# Designing a minibinder against the immunity protein CdiI

The target was the ribonuclease toxin immunity protein CdiI from an unclassified Massilia.

Target sequence: MRKLSTIFKKFIGQNAVTQTKKVFESLNCHTDDEYQAKEFLNSMYSQGRFVRAIEGIVNREDIIVNDEYCLFPEPDLNEPIAHFEGVKFVAFDSELVISEAACSTIIDQACANYLRLHPEDTGEINAILQKRLF

Starting binder sequence: MSKERLKILLFVGFKNVKRQIEKGSTIWFDVSEKEVKKIEDFFSKVSKASGVNIEKLKKDDPDYEEKMKKFEEKFNEFLKEIK

Predicted starting complex, target first:
Amino acid sequence: MRKLSTIFKKFIGQNAVTQTKKVFESLNCHTDDEYQAKEFLNSMYSQGRFVRAIEGIVNREDIIVNDEYCLFPEPDLNEPIAHFEGVKFVAFDSELVISEAACSTIIDQACANYLRLHPEDTGEINAILQKRLF
Amino acid sequence: MSKERLKILLFVGFKNVKRQIEKGSTIWFDVSEKEVKKIEDFFSKVSKASGVNIEKLKKDDPDYEEKMKKFEEKFNEFLKEIK
């Protein structure tokens, strides 16, 4: 038997939140059509949540951290918020929907940049990417 | 909490409950205790109204698909009432 509260309360690894480095440097919201997706990953990185976020995304698992979301569609719910094609990134009053292919490419770029900063995590990142669903 | 956020949390909660029943996987979120309680109350209301105890439903129940559909239909009804 499951408790619903355990589903929402288990995201606990936090505290590495003041990193000054980013996985995507020099982003420009006016010239990058995928800005919101890359900024989401920068935000997860700054919070010490990058590896868990990558693992979730590649398994089509939704991520909710404060007011930032990475969402996958749910066609079985008859609700407009659940209907889109691809991966939706939401931050405050900004949202972006990109294809899974575009998202997968961004993930490859982010992980390559992450491993330049954290080469000790190569085995873990490679294992995650080897099991990705897209 | 805003009504938009409540809808997102409920939408994601539905997916996670379904995923846990079907695959046994757990997803991690950073949400408050008050938000969790509000989601739990909503699921409890849907369970009562649908006649499906979502906390005890198992994938290998012979009526799993029918029960999940009844729960989903009532979930959608209540979700629309959030305006």

All structures here were modeled, so every effect on binding is a prediction rather than a measurement.

## Helices 1 and 2

Round 1 made V12H/K56M/L57K, a variant expected to bind more weakly than the incumbent, at that point the starting design. H12 kept V12's contacts with target D62 and I64, although a polar ring may suit the isoleucine less well. In a binder loop, positions 56 and 57 lost a faint touch on the target's N-terminus and a backbone hydrogen bond to its R2. No single edit could be blamed.

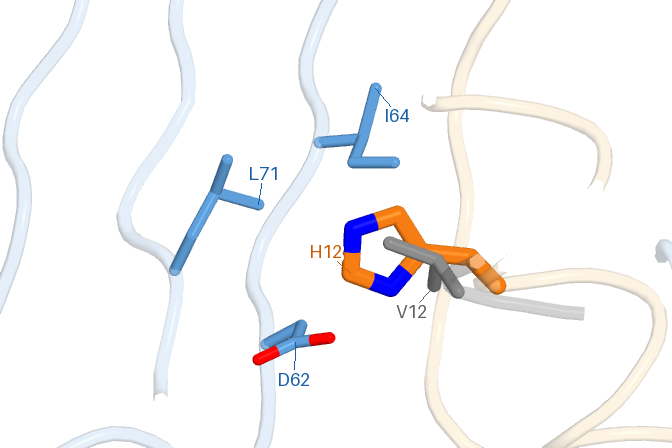
V12H beside target D62, I64 and L71, with the old side chain gray, the new one orange and target residues blue. Dashes in these pictures mark polar contacts in a single prediction; the text goes by what most predictions agree on, which may be fewer bonds.

In round 2, N16Q/E40K/F43L was a predicted non-event for binding. Q16 only grazed target I7, against which N16 had rested. On helix 2, K40 gave up a hydrogen bond to the backbone of target S5, while both K40 and L43 lay against target L4 and F8. Gains and losses may have cancelled.

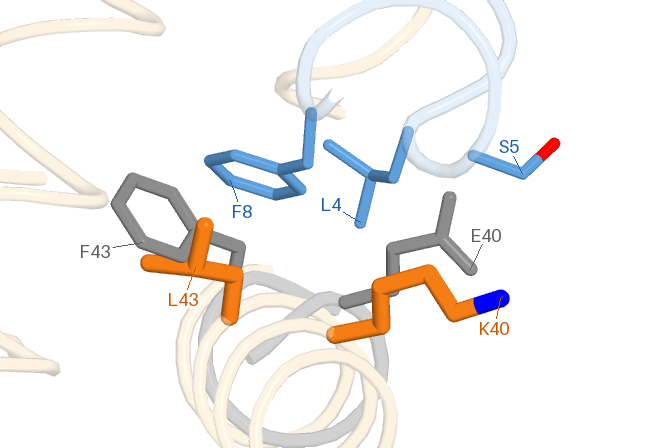
E40K and F43L with target L4, S5 and F8.

Round 3's edit, F14Y, spared predicted affinity. On helix 1, F14 had touched target E74 and L77, and tyrosine retained the hydrophobic contact with L77. Its added hydroxyl found no hydrogen-bond partner on the target.

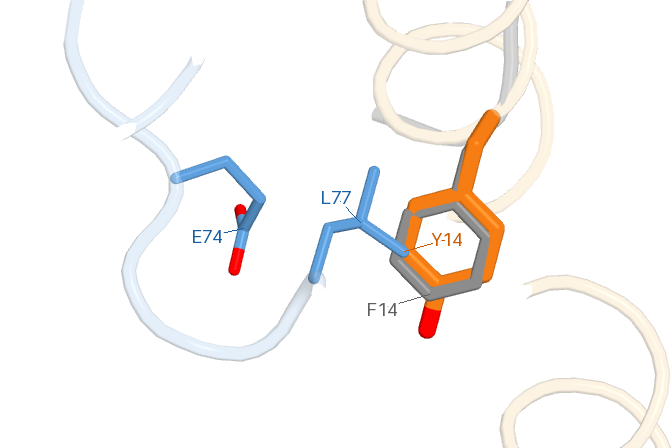
F14Y with target E74 and L77.

## The loop after helix 1

In round 4, W28N appeared to leave computed affinity where it was. The tryptophan had leaned on target K10 and F11. Asparagine kept only F11 but added a backbone hydrogen bond with target I64, perhaps offsetting the lost ring.

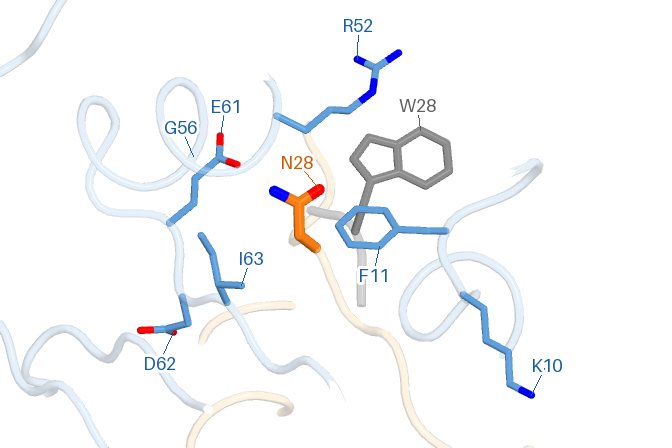
W28N amid target K10, F11, R52, D62 and I63.

Round 5 tried W28V, which was expected to bind about as tightly as the incumbent. Valine reached both target K10 and F11 despite its size. Taken with W28N, this suggested that the large indole added little in this arrangement.

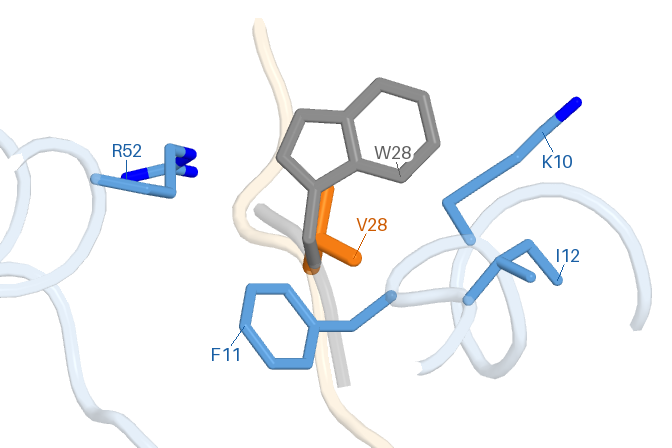
W28V with target K10, F11, I12 and R52.

## Along helix 1 and its flanks

Round 6 brought V17K/R19H/V31N, a large predicted loss for binding. No reliable bound arrangement emerged, so only the old contacts offered clues. R19 had formed a salt bridge with target E61 and a hydrogen bond to the backbone of target R60, which a shorter, mostly neutral histidine would struggle to preserve. The other edits put polar groups where valines had brushed target L4 and I7 or met target F8.

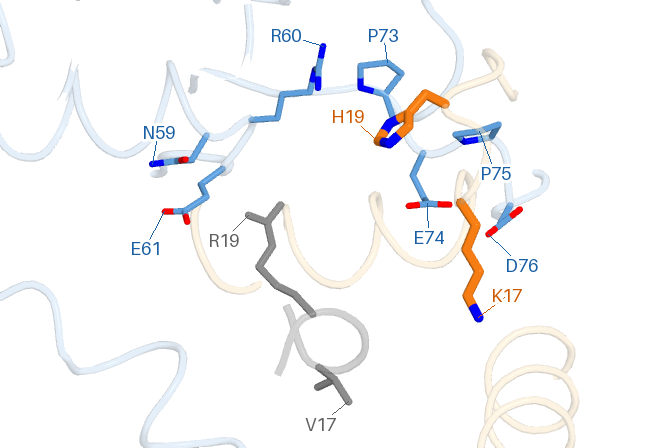
R19H and V17K laid onto the earlier design's pose, near target R60, E61, E74 and D76.

The L9Y edit of round 7 had little effect on modeled affinity. Tyrosine kept leucine's contact with target I64, reached target Y69 and hydrogen-bonded to the backbone of target N66. Binder R5 lost its own bond to that backbone, so the change looked like an exchange.

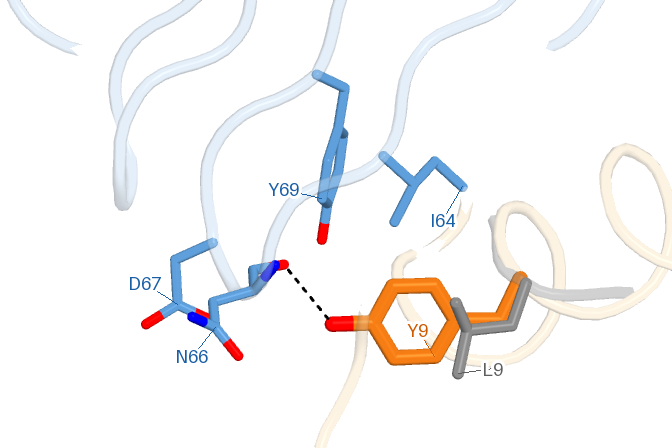
L9Y with target I64, N66, D67 and Y69.

In round 8, F11R seemed to leave predicted affinity lower. The binder's phenylalanine had nestled among target L71, E74, L77 and A82, whereas arginine held only L77. Neighboring binder K15 gained a salt bridge to target E74 but lost its hydrogen bond to the backbone of target F72. Despite the acidic residues nearby, this site apparently preferred a hydrophobic ring to a positive charge.

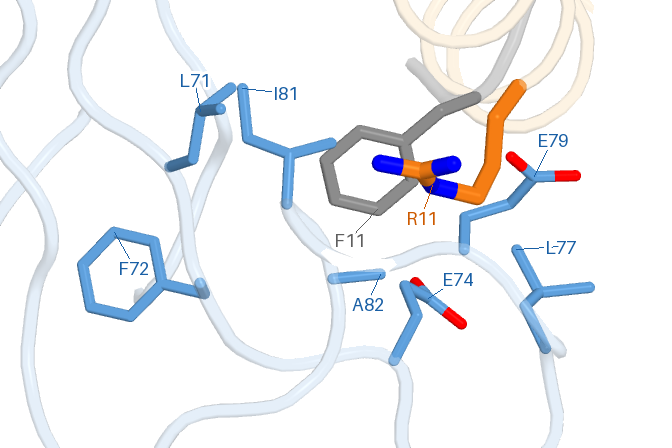
F11R among target L71, E74, L77 and A82.

Round 9 combined F14Y/E33I/F43L, and the variant was expected to bind more weakly than the incumbent. Y14 again kept only target L77, L43 shifted from target L4 to F8, and position 33 made no lasting contact before or after. F14Y and F43L had each appeared in neutral variants, and the contacts did not explain this decline.

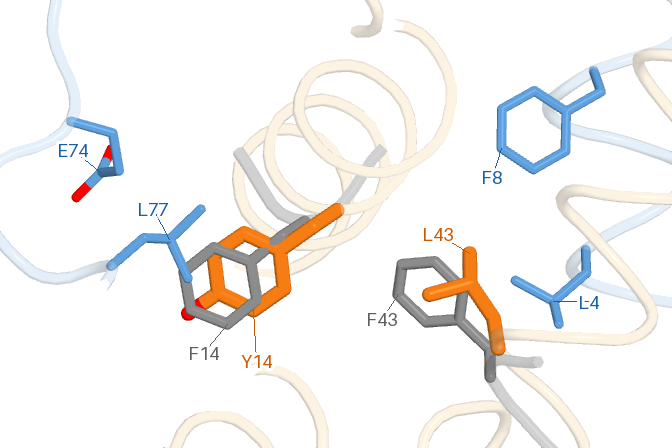
F14Y and F43L with target L4, F8, E74 and L77.

Round 10's L9F/K18P/I39W amounted to a severe predicted loss, with no dependable placement on the target. Proline removed the charge behind K18's salt bridge to target D76 and, lacking an amide hydrogen, may have distorted helix 1. The other edits added bulk where the binder had met target I64 and F8, although position 9 had already accepted tyrosine. The proline was a plausible but unproven cause.

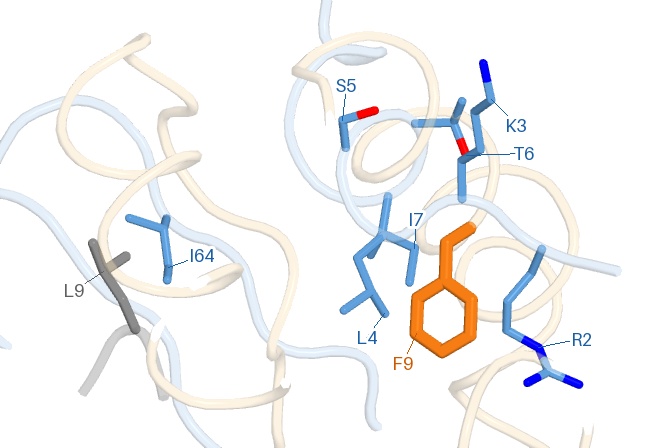
L9F laid onto the earlier design's pose, near target I64 and residues R2 to I7.

In round 11, F14M left modeled affinity essentially intact. Methionine made no persistent contact where the ring had touched target E74 and L77, and binder K18 lost its bridge to target D76. Neither interaction appeared indispensable, though binder E72 also moved clear of D76, possibly relieving some repulsion.

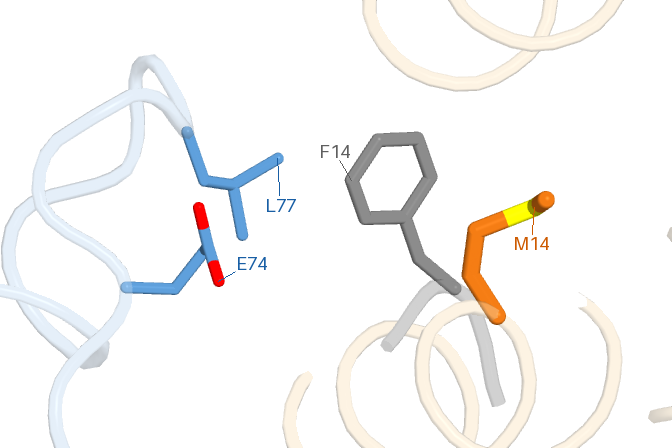
F14M with target E74 and L77.

## The loops and helix 3

Round 12 introduced F14Y/T26G/F29M, which appeared to raise predicted affinity and became the incumbent. Y14 touched both target E74 and L77. In the loop, M29 kept the ring's contact with target F8, released target I7 and I64, and formed a backbone hydrogen bond with target K9, while binder V31 gained one to target K10. Position 26 made no stable contact either way, but glycine may have let the loop settle differently. Since F14Y alone had been neutral, the loop edits probably contributed, though neither was isolated.

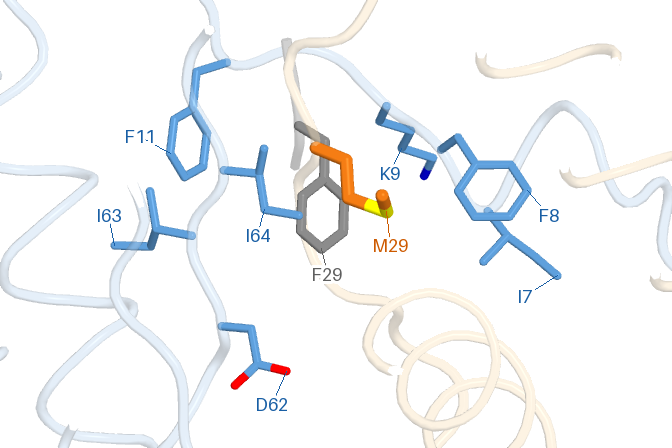
F29M near target I7, F8, K9 and I64.

Round 13 tested L79H, which was expected to bind less tightly than the new incumbent. On helix 3, leucine had lain against target E79, and histidine kept that contact while adding a hydrogen bond to it. However, binder F11 lost target L71, Y14 lost target E74, and V31 lost its new backbone bond. These losses may have outweighed the gains, which included binder W28 reaching target R49 and A53.

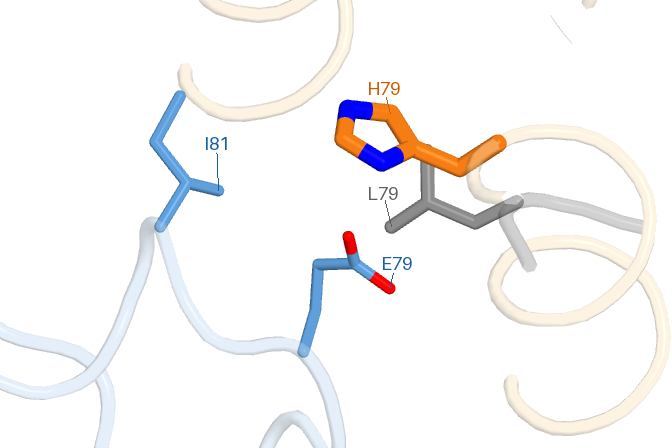
L79H with target E79 and I81.

In round 14, L79N was likewise a predicted loss. Asparagine hydrogen-bonded to target E79 but no longer packed against it, and binder N76 lost contacts with target D76 and L77. Both polar replacements suggested that a hydrogen bond here, competing with water, was worth less than a nonpolar side chain.

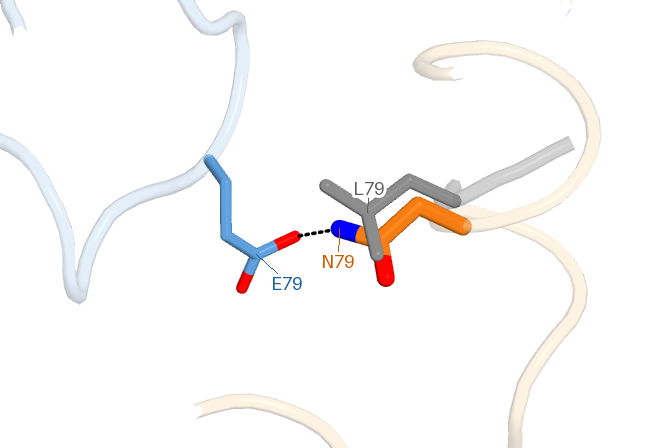
L79N with target E79.

The Q20D/E55D/L79F edits of round 15 preserved computed affinity, and the incumbent stayed. On helix 1, D20 added a salt bridge to target R2. In a loop, the shorter D55 kept its backbone bond with that arginine but lost target L4. F79 touched target E79 and I81, while binder K7 lost its bridge to the former and binder I8 its contact with the latter. The new interactions seemed merely to replace old ones.

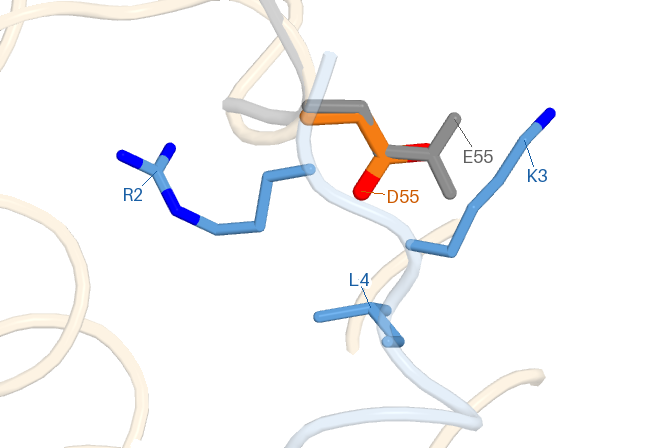
E55D with target R2, K3 and L4.

In round 16, D30E appeared to leave predicted affinity higher, and it was carried forward. Glutamate retained aspartate's salt bridge to target R49 and backbone hydrogen bonds with target I64 and N66, while shedding contacts with target K10 and V65. Binder W28 moved from target F11 to M44 and R49, and binder K15 gained a hydrogen bond to the backbone of target P73. The extra methylene may have let the loop shift without breaking the salt bridge.

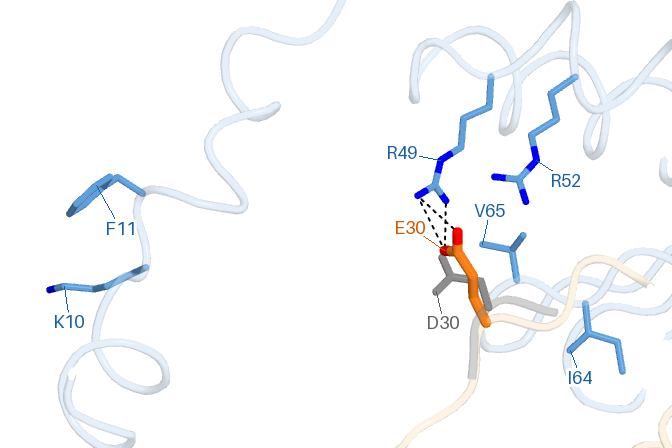
D30E with target K10, R49, R52, I64 and V65.

## The interface as a whole

The best design carried F14Y/T26G/F29M/D30E and was predicted to bind far better than the start, with a confidently modeled interface.

Final binder sequence: MSKERLKILLFVGYKNVKRQIEKGSGIWMEVSEKEVKKIEDFFSKVSKASGVNIEKLKKDDPDYEEKMKKFEEKFNEFLKEIK

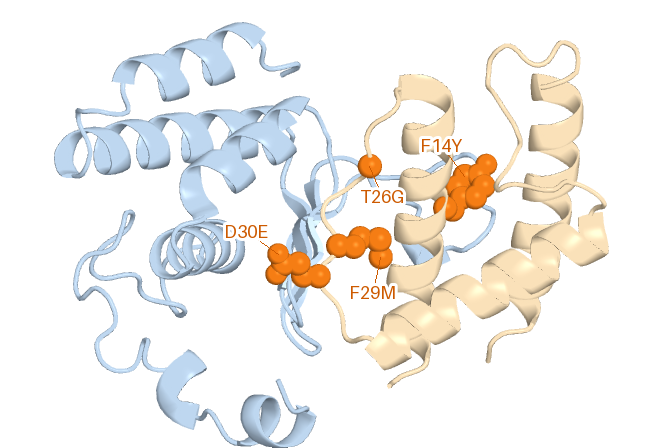
The final complex, with the target pale blue, the binder pale orange and side chains that differ from the start as orange spheres.

The predictions favored a helix 1 that laid hydrophobic I8, L9, F11 and V12 across target I64, Y69, L71, I81 and A82. Around them, basic R5, K7, K15, K18 and R19 paired with target D67, E79, D62, D76 and E61, respectively. Most of these positions were never varied alone, and the clearest evidence supported the ring at 11. Position 9 also accepted tyrosine, and position 14 accepted tyrosine or methionine.

In the loop, the models preferred glutamate at binder position 30, bridging to target R49 while its backbone paired with target I64 and N66. Binder W28 ended up against target M44, R49, R52, A53, I63 and V65, so its earlier tolerance of small residues may no longer apply. On helix 3, position 79 fared best when nonpolar.

The predictions argued against arginine at binder position 11 and histidine or asparagine at 79. Less certainly, because the edits came in groups, they discouraged proline within helix 1 and the loss of R19 or the valines at 12, 17 and 31.